# Design review: a minibinder against a cysteine methyltransferase

The target is a cysteine methyltransferase, or possibly one domain of it.

Target sequence: MSAVDAEEYVERVLACVEQIPPGRVSTYGAIAAVIGGGPRQVGSVMAHHGGPVPWWRVVRADGSLPPSHDGRATAHYDDEGTPYNSNGRVQMREAFWDPAEPDD

The site has three parts. One helix presents the acidic E7, E11 and E18 alongside L14 and A15. A loop from G51 to P54 offers nonpolar surface and backbone groups next to W55 and W56. Finally, D70 leads into a helix bearing R72, A75, H76 and D79.

The binder has 77 residues and starts from this sequence: MSLKERMKKALEELKKKKGGDRVKAAREFFKKWKKELKKAKKEDKKLYRMIKRFAKQMERASPKVAWEIVEELEKNL

A model of the two together, with the target as the first chain:
Amino acid sequence: MSAVDAEEYVERVLACVEQIPPGRVSTYGAIAAVIGGGPRQVGSVMAHHGGPVPWWRVVRADGSLPPSHDGRATAHYDDEGTPYNSNGRVQMREAFWDPAEPDD
Amino acid sequence: MSLKERMKKALEELKKKKGGDRVKAAREFFKKWKKELKKAKKEDKKLYRMIKRFAKQMERASPKVAWEIVEELEKNL
Repeated sequence: MSAVDAEEYVERVLACVEQIPPGRVSTYGAIAAVIGGGPRQVGSVMAHHGGPVPWWRVVRADGSLPPSHDGRATAHYDDEGTPYNSNGRVQMREAFWDPAEPDD
Repeated sequence: MSLKERMKKALEELKKKKGGDRVKAAREFFKKWKKELKKAKKEDKKLYRMIKRFAKQMERASPKVAWEIVEELEKNL
């Protein structure tokens, strides 16, 4: 992948994350299914470039965030009304938003 | 001194603020630097894009979240 293609991929991931509504979340895999690549590649983009976008809205399938963000997401969830349990995991049954079906 | 270096110095000054005015100062910081970086975006397009994104987060942030956004910007500089 050329440097230009890598930069374009980063921007596609970030733009996709910006579309996730407040109070909802998506997963690394769901984003990868829409934009290409794999969940690990999306995760790498989020770790290195995700700070300026709503990174708390991108979680693992079990509703957890990577350790590098621990303790900081719940303030955002409180602001946005995102349902999460006492261990900080997002309640995916209620909060999951599929970027392939963005409001259907 | 580069635009990025000047913004980093302004961020250091912002972080010294105490009390109830610091959230207002944070919102003003992002409004100011979005405008400044837009005027000179050819100098550093990536910085402008980053600040534009943070400014969007700041627009509707509660006071609790607003300071988290300041901390996140610092990590990205």

Its helix 3 sets R49 and R53 against the target's acidic helix, and M50, F54 and Q57 against the target's loop. Binder S62, K64 and V65, in a connecting loop, lie along the target's A75 to D79 stretch, while helix 4 passes target R72. All structures here are computer models, and every effect on binding is predicted from them rather than measured.

## The target's G51 to W56 segment

The first mutant carries Q57→K in helix 3 and N76→S in helix 4, and is predicted to stabilize the complex. Binder Q57 hydrogen-bonds to the backbone of target P52 and V53 and rests on W56. The lysine bonds to G51 and V53 instead, and lies against P52, V53 and W56. Its long chain and charged tip plausibly suit a nonpolar loop with accessible carbonyls. Binder position 76 only grazes the loop either way. Elsewhere, binder K46 gains a salt bridge to target E7, while binder E72 trades its bridge to target R72 for a hydrogen bond to W55. The credit cannot be divided between the edits, and both enter the running best.

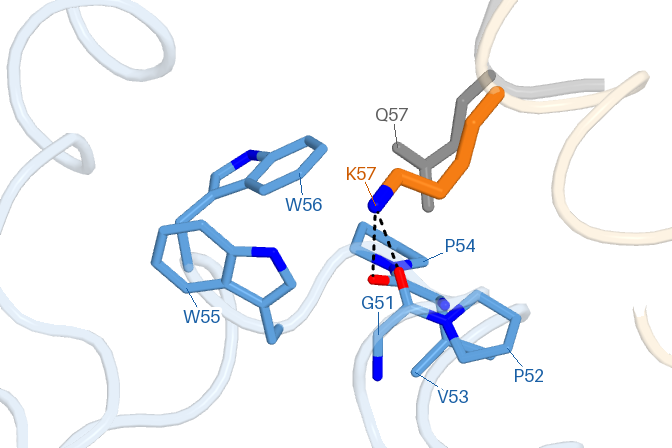
Q57→K beside target G51 to W56, with the old side chain gray, the new one orange and the target's residues blue. These views use one predicted model apiece and draw its polar contacts as dashes; only those that persist from model to model count as bonds in the text.

Pairing F54→L in helix 3 with E71→L in helix 4 is predicted to destabilize the complex strongly. Binder F54 covers target G51 and P52, whereas binder E71 only brushes target R72. The mutant cannot be placed reliably on the target. Leucine may be a poor substitute for a flat ring over glycine and proline, though the second edit could contribute. Neither is kept.

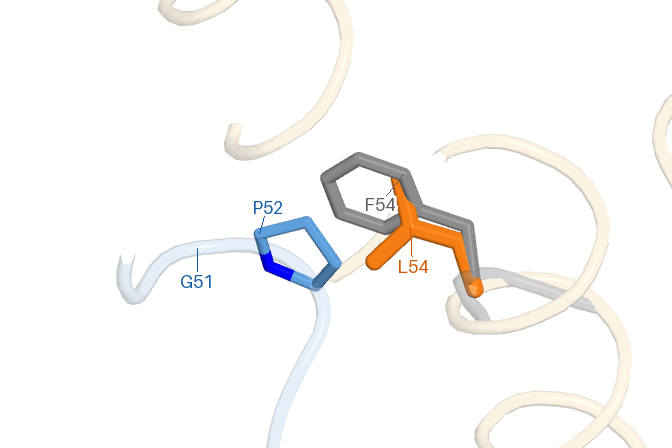
F54→L, overlaid on the earlier design's pose, with target G51 and P52.

## Helix 4 and the surface around target R72

With E68→F, the prediction is a more stable complex. The binder's glutamate lies against target R72 and H76 and hydrogen-bonds to the histidine; the phenylalanine gives up that bond and rests on target A75. Binder K57 also gains contact with target P54, and binder S62 and V65 make added contacts with target D79. Nonpolar packing and a small adjustment in fit may together outweigh the lost bond. F68 joins the running best.

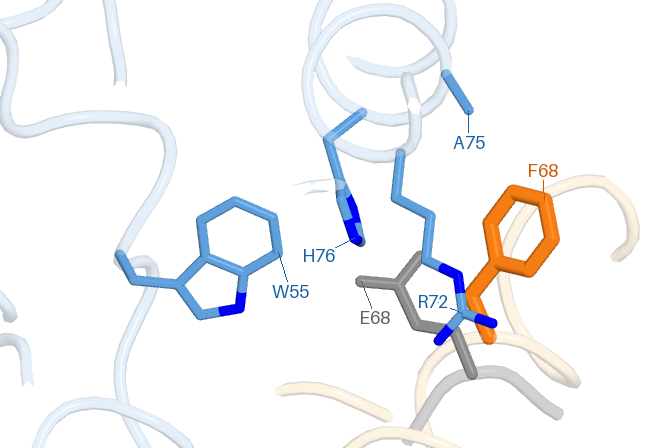
E68→F among target W55, R72, A75 and H76.

E72→Y is predicted to destabilize the complex severely. In the running best, binder E72 leans on target W55 and hydrogen-bonds to H76, but the tyrosine mutant has no dependable binding position. A bulky, neutral ring may fit poorly where a carboxylate sat. The glutamate stays.

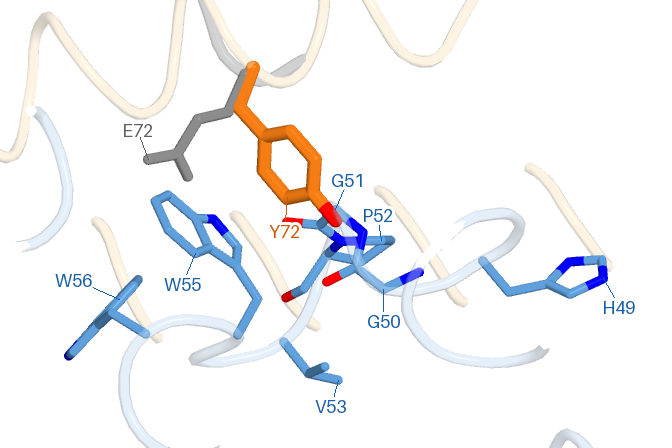
E72→Y, overlaid on the earlier design's pose, near target G51, P52, W55 and W56.

At the same position, E72→D is predicted to stabilize the complex. Where the glutamate reaches target H76, the aspartate hydrogen-bonds to target W55 and forms a salt bridge with target R72. The shorter chain appears to hold the negative charge where it can serve both partners. The gain comes despite the loss of some contacts, including binder K46's bridge to target E7 and binder K57's packing on target P54. D72 is carried forward.

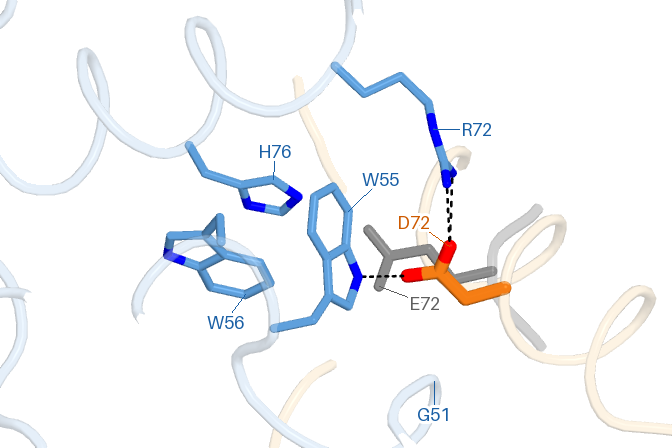
E72→D with target G51, W55, R72 and H76.

## The acidic helix and the target loop beside it

A large predicted destabilization follows R49→K in helix 3 together with S76→E in helix 4. Binder R49 lies along target E11 and pairs with its charge, while binder S76 scarcely meets target G51 and P52. No trustworthy arrangement emerges for the mutant. Lysine keeps the charge but lacks arginine's broad hydrogen-bonding head, and glutamate adds charge near the loop. Either could matter, and both are dropped.

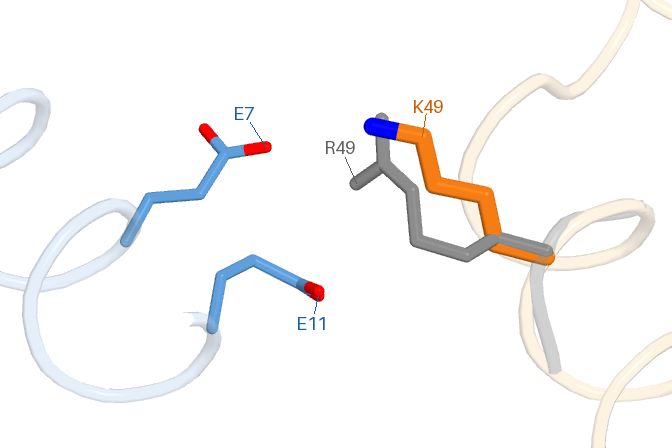
R49→K, overlaid on the earlier design's pose, facing target E7 and E11.

The mutant with R53→A and D72→P is predicted to be far less stable in complex. Binder R53 bridges target E11 and E18 and rests against L14 and P52, a reach that alanine cannot match. Proline removes binder D72's links to target W55 and R72 and may distort helix 4. The model finds no convincing placement, and the running best stands.

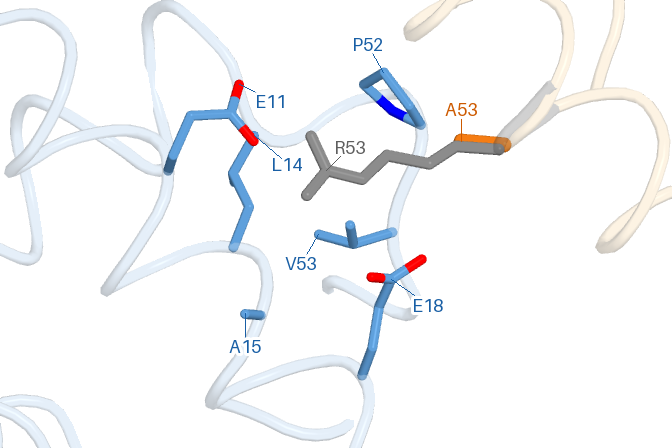
R53→A, overlaid on the earlier design's pose, with target E11, L14, E18 and P52.

Combining R53→E with D72→L is also predicted to destabilize the complex greatly, leaving its geometry uncertain. Glutamate at binder position 53 would face target E11 and E18 with a like charge, and leucine cannot reproduce binder D72's polar bonds. Since position 72 changes in both R53 mutants, neither isolates the arginine's contribution. These edits are discarded.

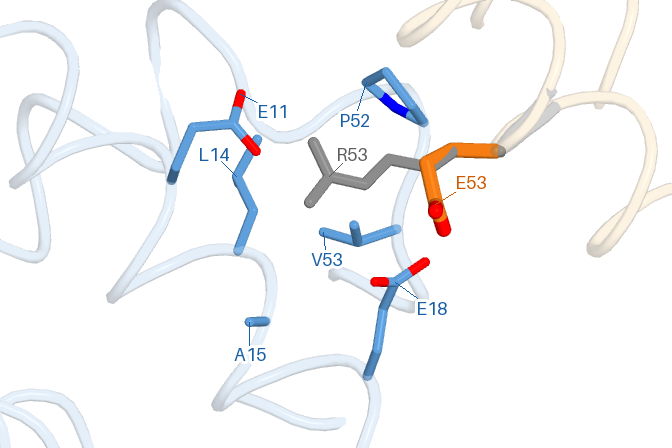
R53→E, overlaid on the earlier design's pose, with target E11, L14, E18 and P52.

## The target loop from both binder helices

F54→A and K57→L together bring a steep fall in the predicted stability of the complex. Alanine removes the binder's ring from target G51 and P52, and leucine has no side-chain donor to replace binder K57's bonds to the G51 and V53 backbone. Loosening both holds on the loop could explain why the mutant lacks a reliable fit. The running best is unchanged.

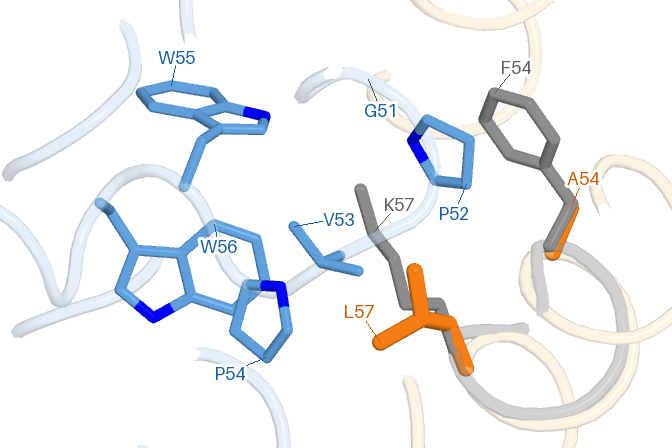
K57→L and F54→A, overlaid on the earlier design's pose, along target G51 to W56.

On its own, D72→S is predicted to destabilize the complex sharply. The mutant still docks, with the serine hydrogen-bonding to the backbone of target G51, but the aspartate's bonds to target W55 and R72 are gone. Binder K75 no longer sits close to the like charge of target R72, yet that does not rescue it. A small polar residue seems insufficient without the negative charge, so D72 remains.

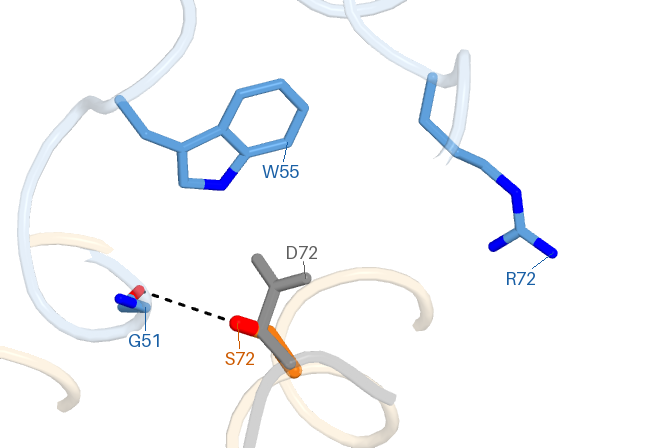
D72→S with target G51, W55 and R72.

The single edit F54→Q is predicted to destabilize the complex heavily. A flexible polar amide replaces the binder's ring over target G51 and P52, and no credible docking results. This mutant isolates position 54, and suggests that nonpolar cover of the glycine and proline is central to the interface. The phenylalanine is retained.

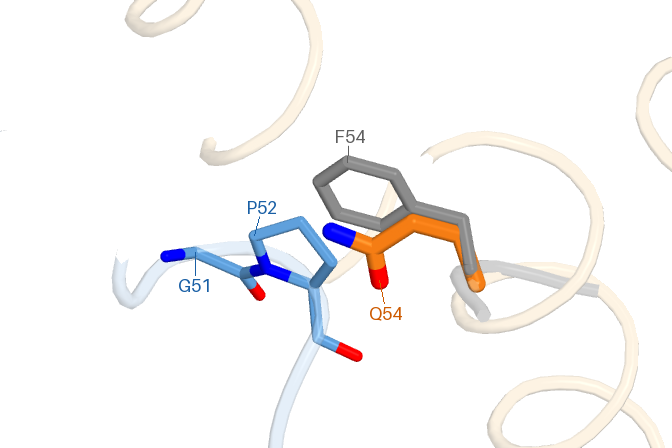
F54→Q, overlaid on the earlier design's pose, over target G51 and P52.

For F54→N with K57→I, the model predicts a much less stable complex. Asparagine offers little to cover target G51 and P52, and isoleucine's side chain cannot bond to the loop backbone as binder K57 does. The mutant's placement is unresolved. Losing the ring might be enough to explain this, so the isoleucine's share is unknown. Neither edit is adopted.

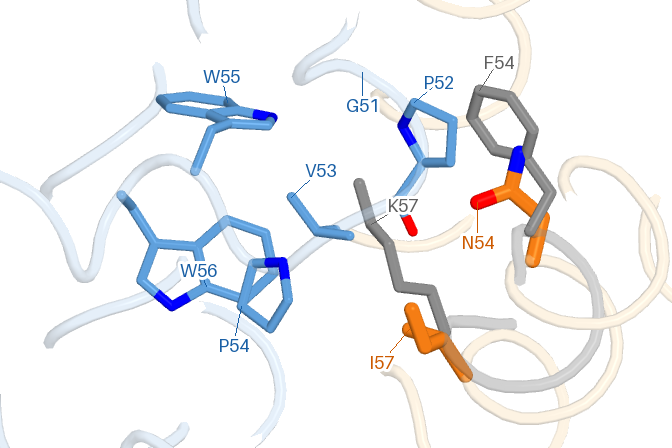
K57→I and F54→N, overlaid on the earlier design's pose, along target G51 to W56.

K57→R combined with F68→H is predicted to stabilize the complex. The binder's arginine keeps the backbone bond to target G51 and the packing on V53 and W56, but gives up lysine's bond to V53 and contact with P52. Binder F68 by now touches target R72 and A75; histidine keeps the R72 contact and hydrogen-bonds to target H76. Binder D72 also settles against target G51. A ring that both packs and bonds may suit position 68, though neither edit can be credited alone. Both pass into the running best.

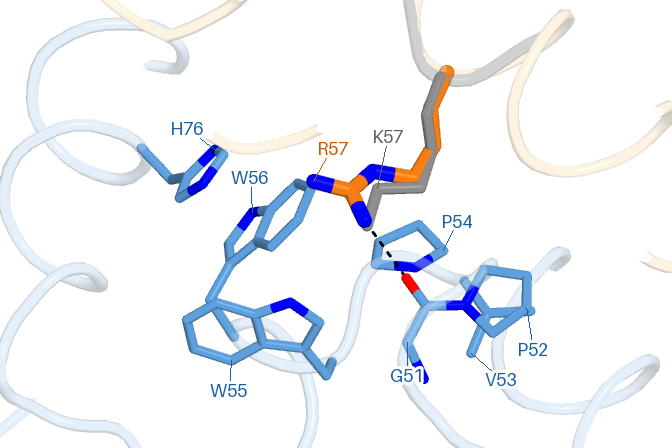
K57→R beside target G51, V53, W56 and H76.

R49→Y with R57→L is predicted to destabilize the complex substantially. Binder R49 forms salt bridges with target E7 and E11, whereas tyrosine makes no lasting contact. Leucine at binder position 57 lies on target P52, V53 and P54 but loses the G51 bond and the W56 contact. Binder H68's bond to target H76 and binder D72's packing on target G51 also disappear. Nonpolar contact apparently cannot make up for these losses, and both arginines stay.

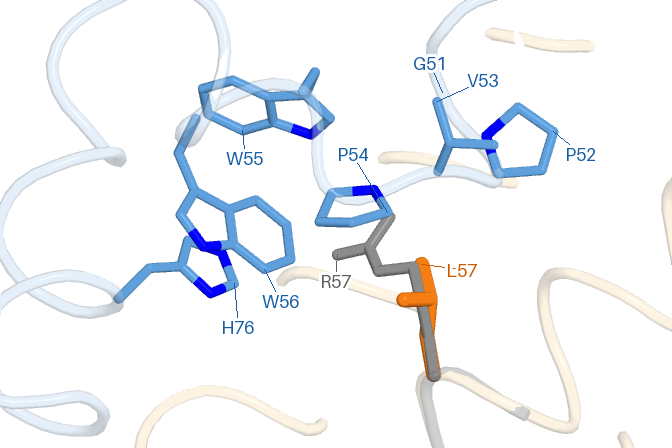
R57→L along target G51 to W56, with H76 also drawn.

## Helix 4 near target D70 and R72

K75→R leaves the predicted stability of the complex essentially unchanged. Either binder residue forms a salt bridge with target D70 while sitting near the like charge of target R72. The same attraction and repulsion presumably persist, and the running best keeps its lysine.

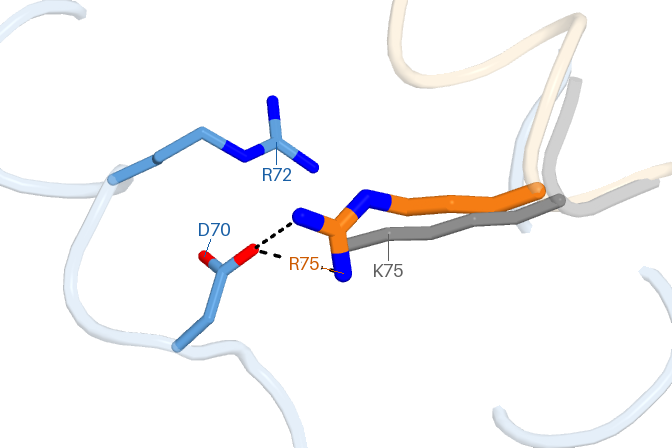
K75→R with target D70 and R72.

D72→L alone is predicted to destabilize the complex markedly. The binder's aspartate touches target G51, hydrogen-bonds to W55 and pairs with target R72. Leucine can supply neither polar interaction, and the mutant has no well-defined position on the target. This supports the need for an acid here, and shows that the leucine could by itself account for the earlier result with R53→E. The edit is not kept.

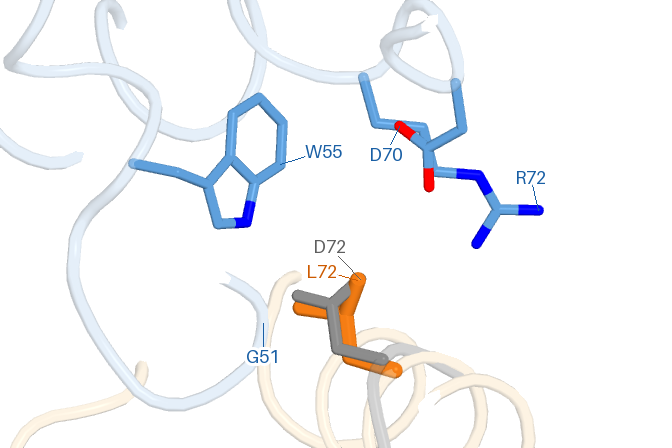
D72→L, overlaid on the earlier design's pose, among target G51, W55, D70 and R72.

## The resulting interface

The best design overall is the mutant that introduced R57 and H68. It differs from the start by Q57→R, E68→H, E72→D and N76→S, and is predicted to form a far more stable complex, with a confidently modelled interface.

Final sequence: MSLKERMKKALEELKKKKGGDRVKAAREFFKKWKKELKKAKKEDKKLYRMIKRFAKRMERASPKVAWHIVEDLEKSL

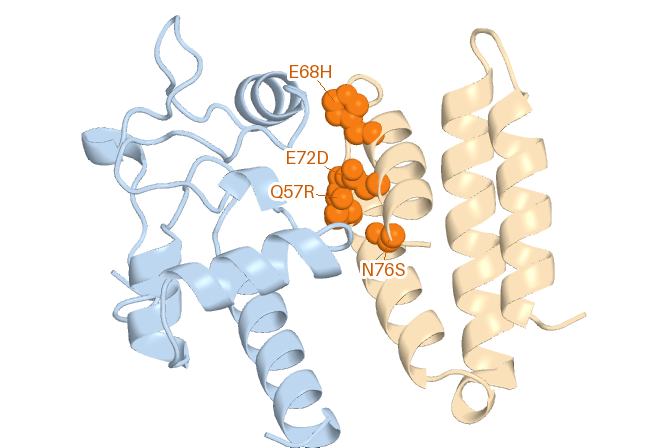
The whole final complex, with the target pale blue, the binder pale orange and the side chains that differ from the start as orange spheres.

The predictions favor an aspartate at binder position 72, between target W55 and R72, and a phenylalanine at binder position 54, over target G51 and P52. Single edits support both. At binder position 57 they favor a long basic side chain that bonds to the loop backbone and lies on target V53 and W56. Binder R49 and R53 complement the target's acidic helix, although the evidence for positions 49, 53 and 57 comes only from paired edits.

Around that core, the models favor a ring at binder position 68, with histidine able to bond to target H76, and accept lysine or arginine at position 75. Binder M50 on target P52, and binder S62 and V65 near target D79, contribute contacts but remain untested. The predictions argue against neutral residues at binder position 72, replacing F54, putting aliphatic side chains at position 57, and removing positive charge opposite the target's glutamates.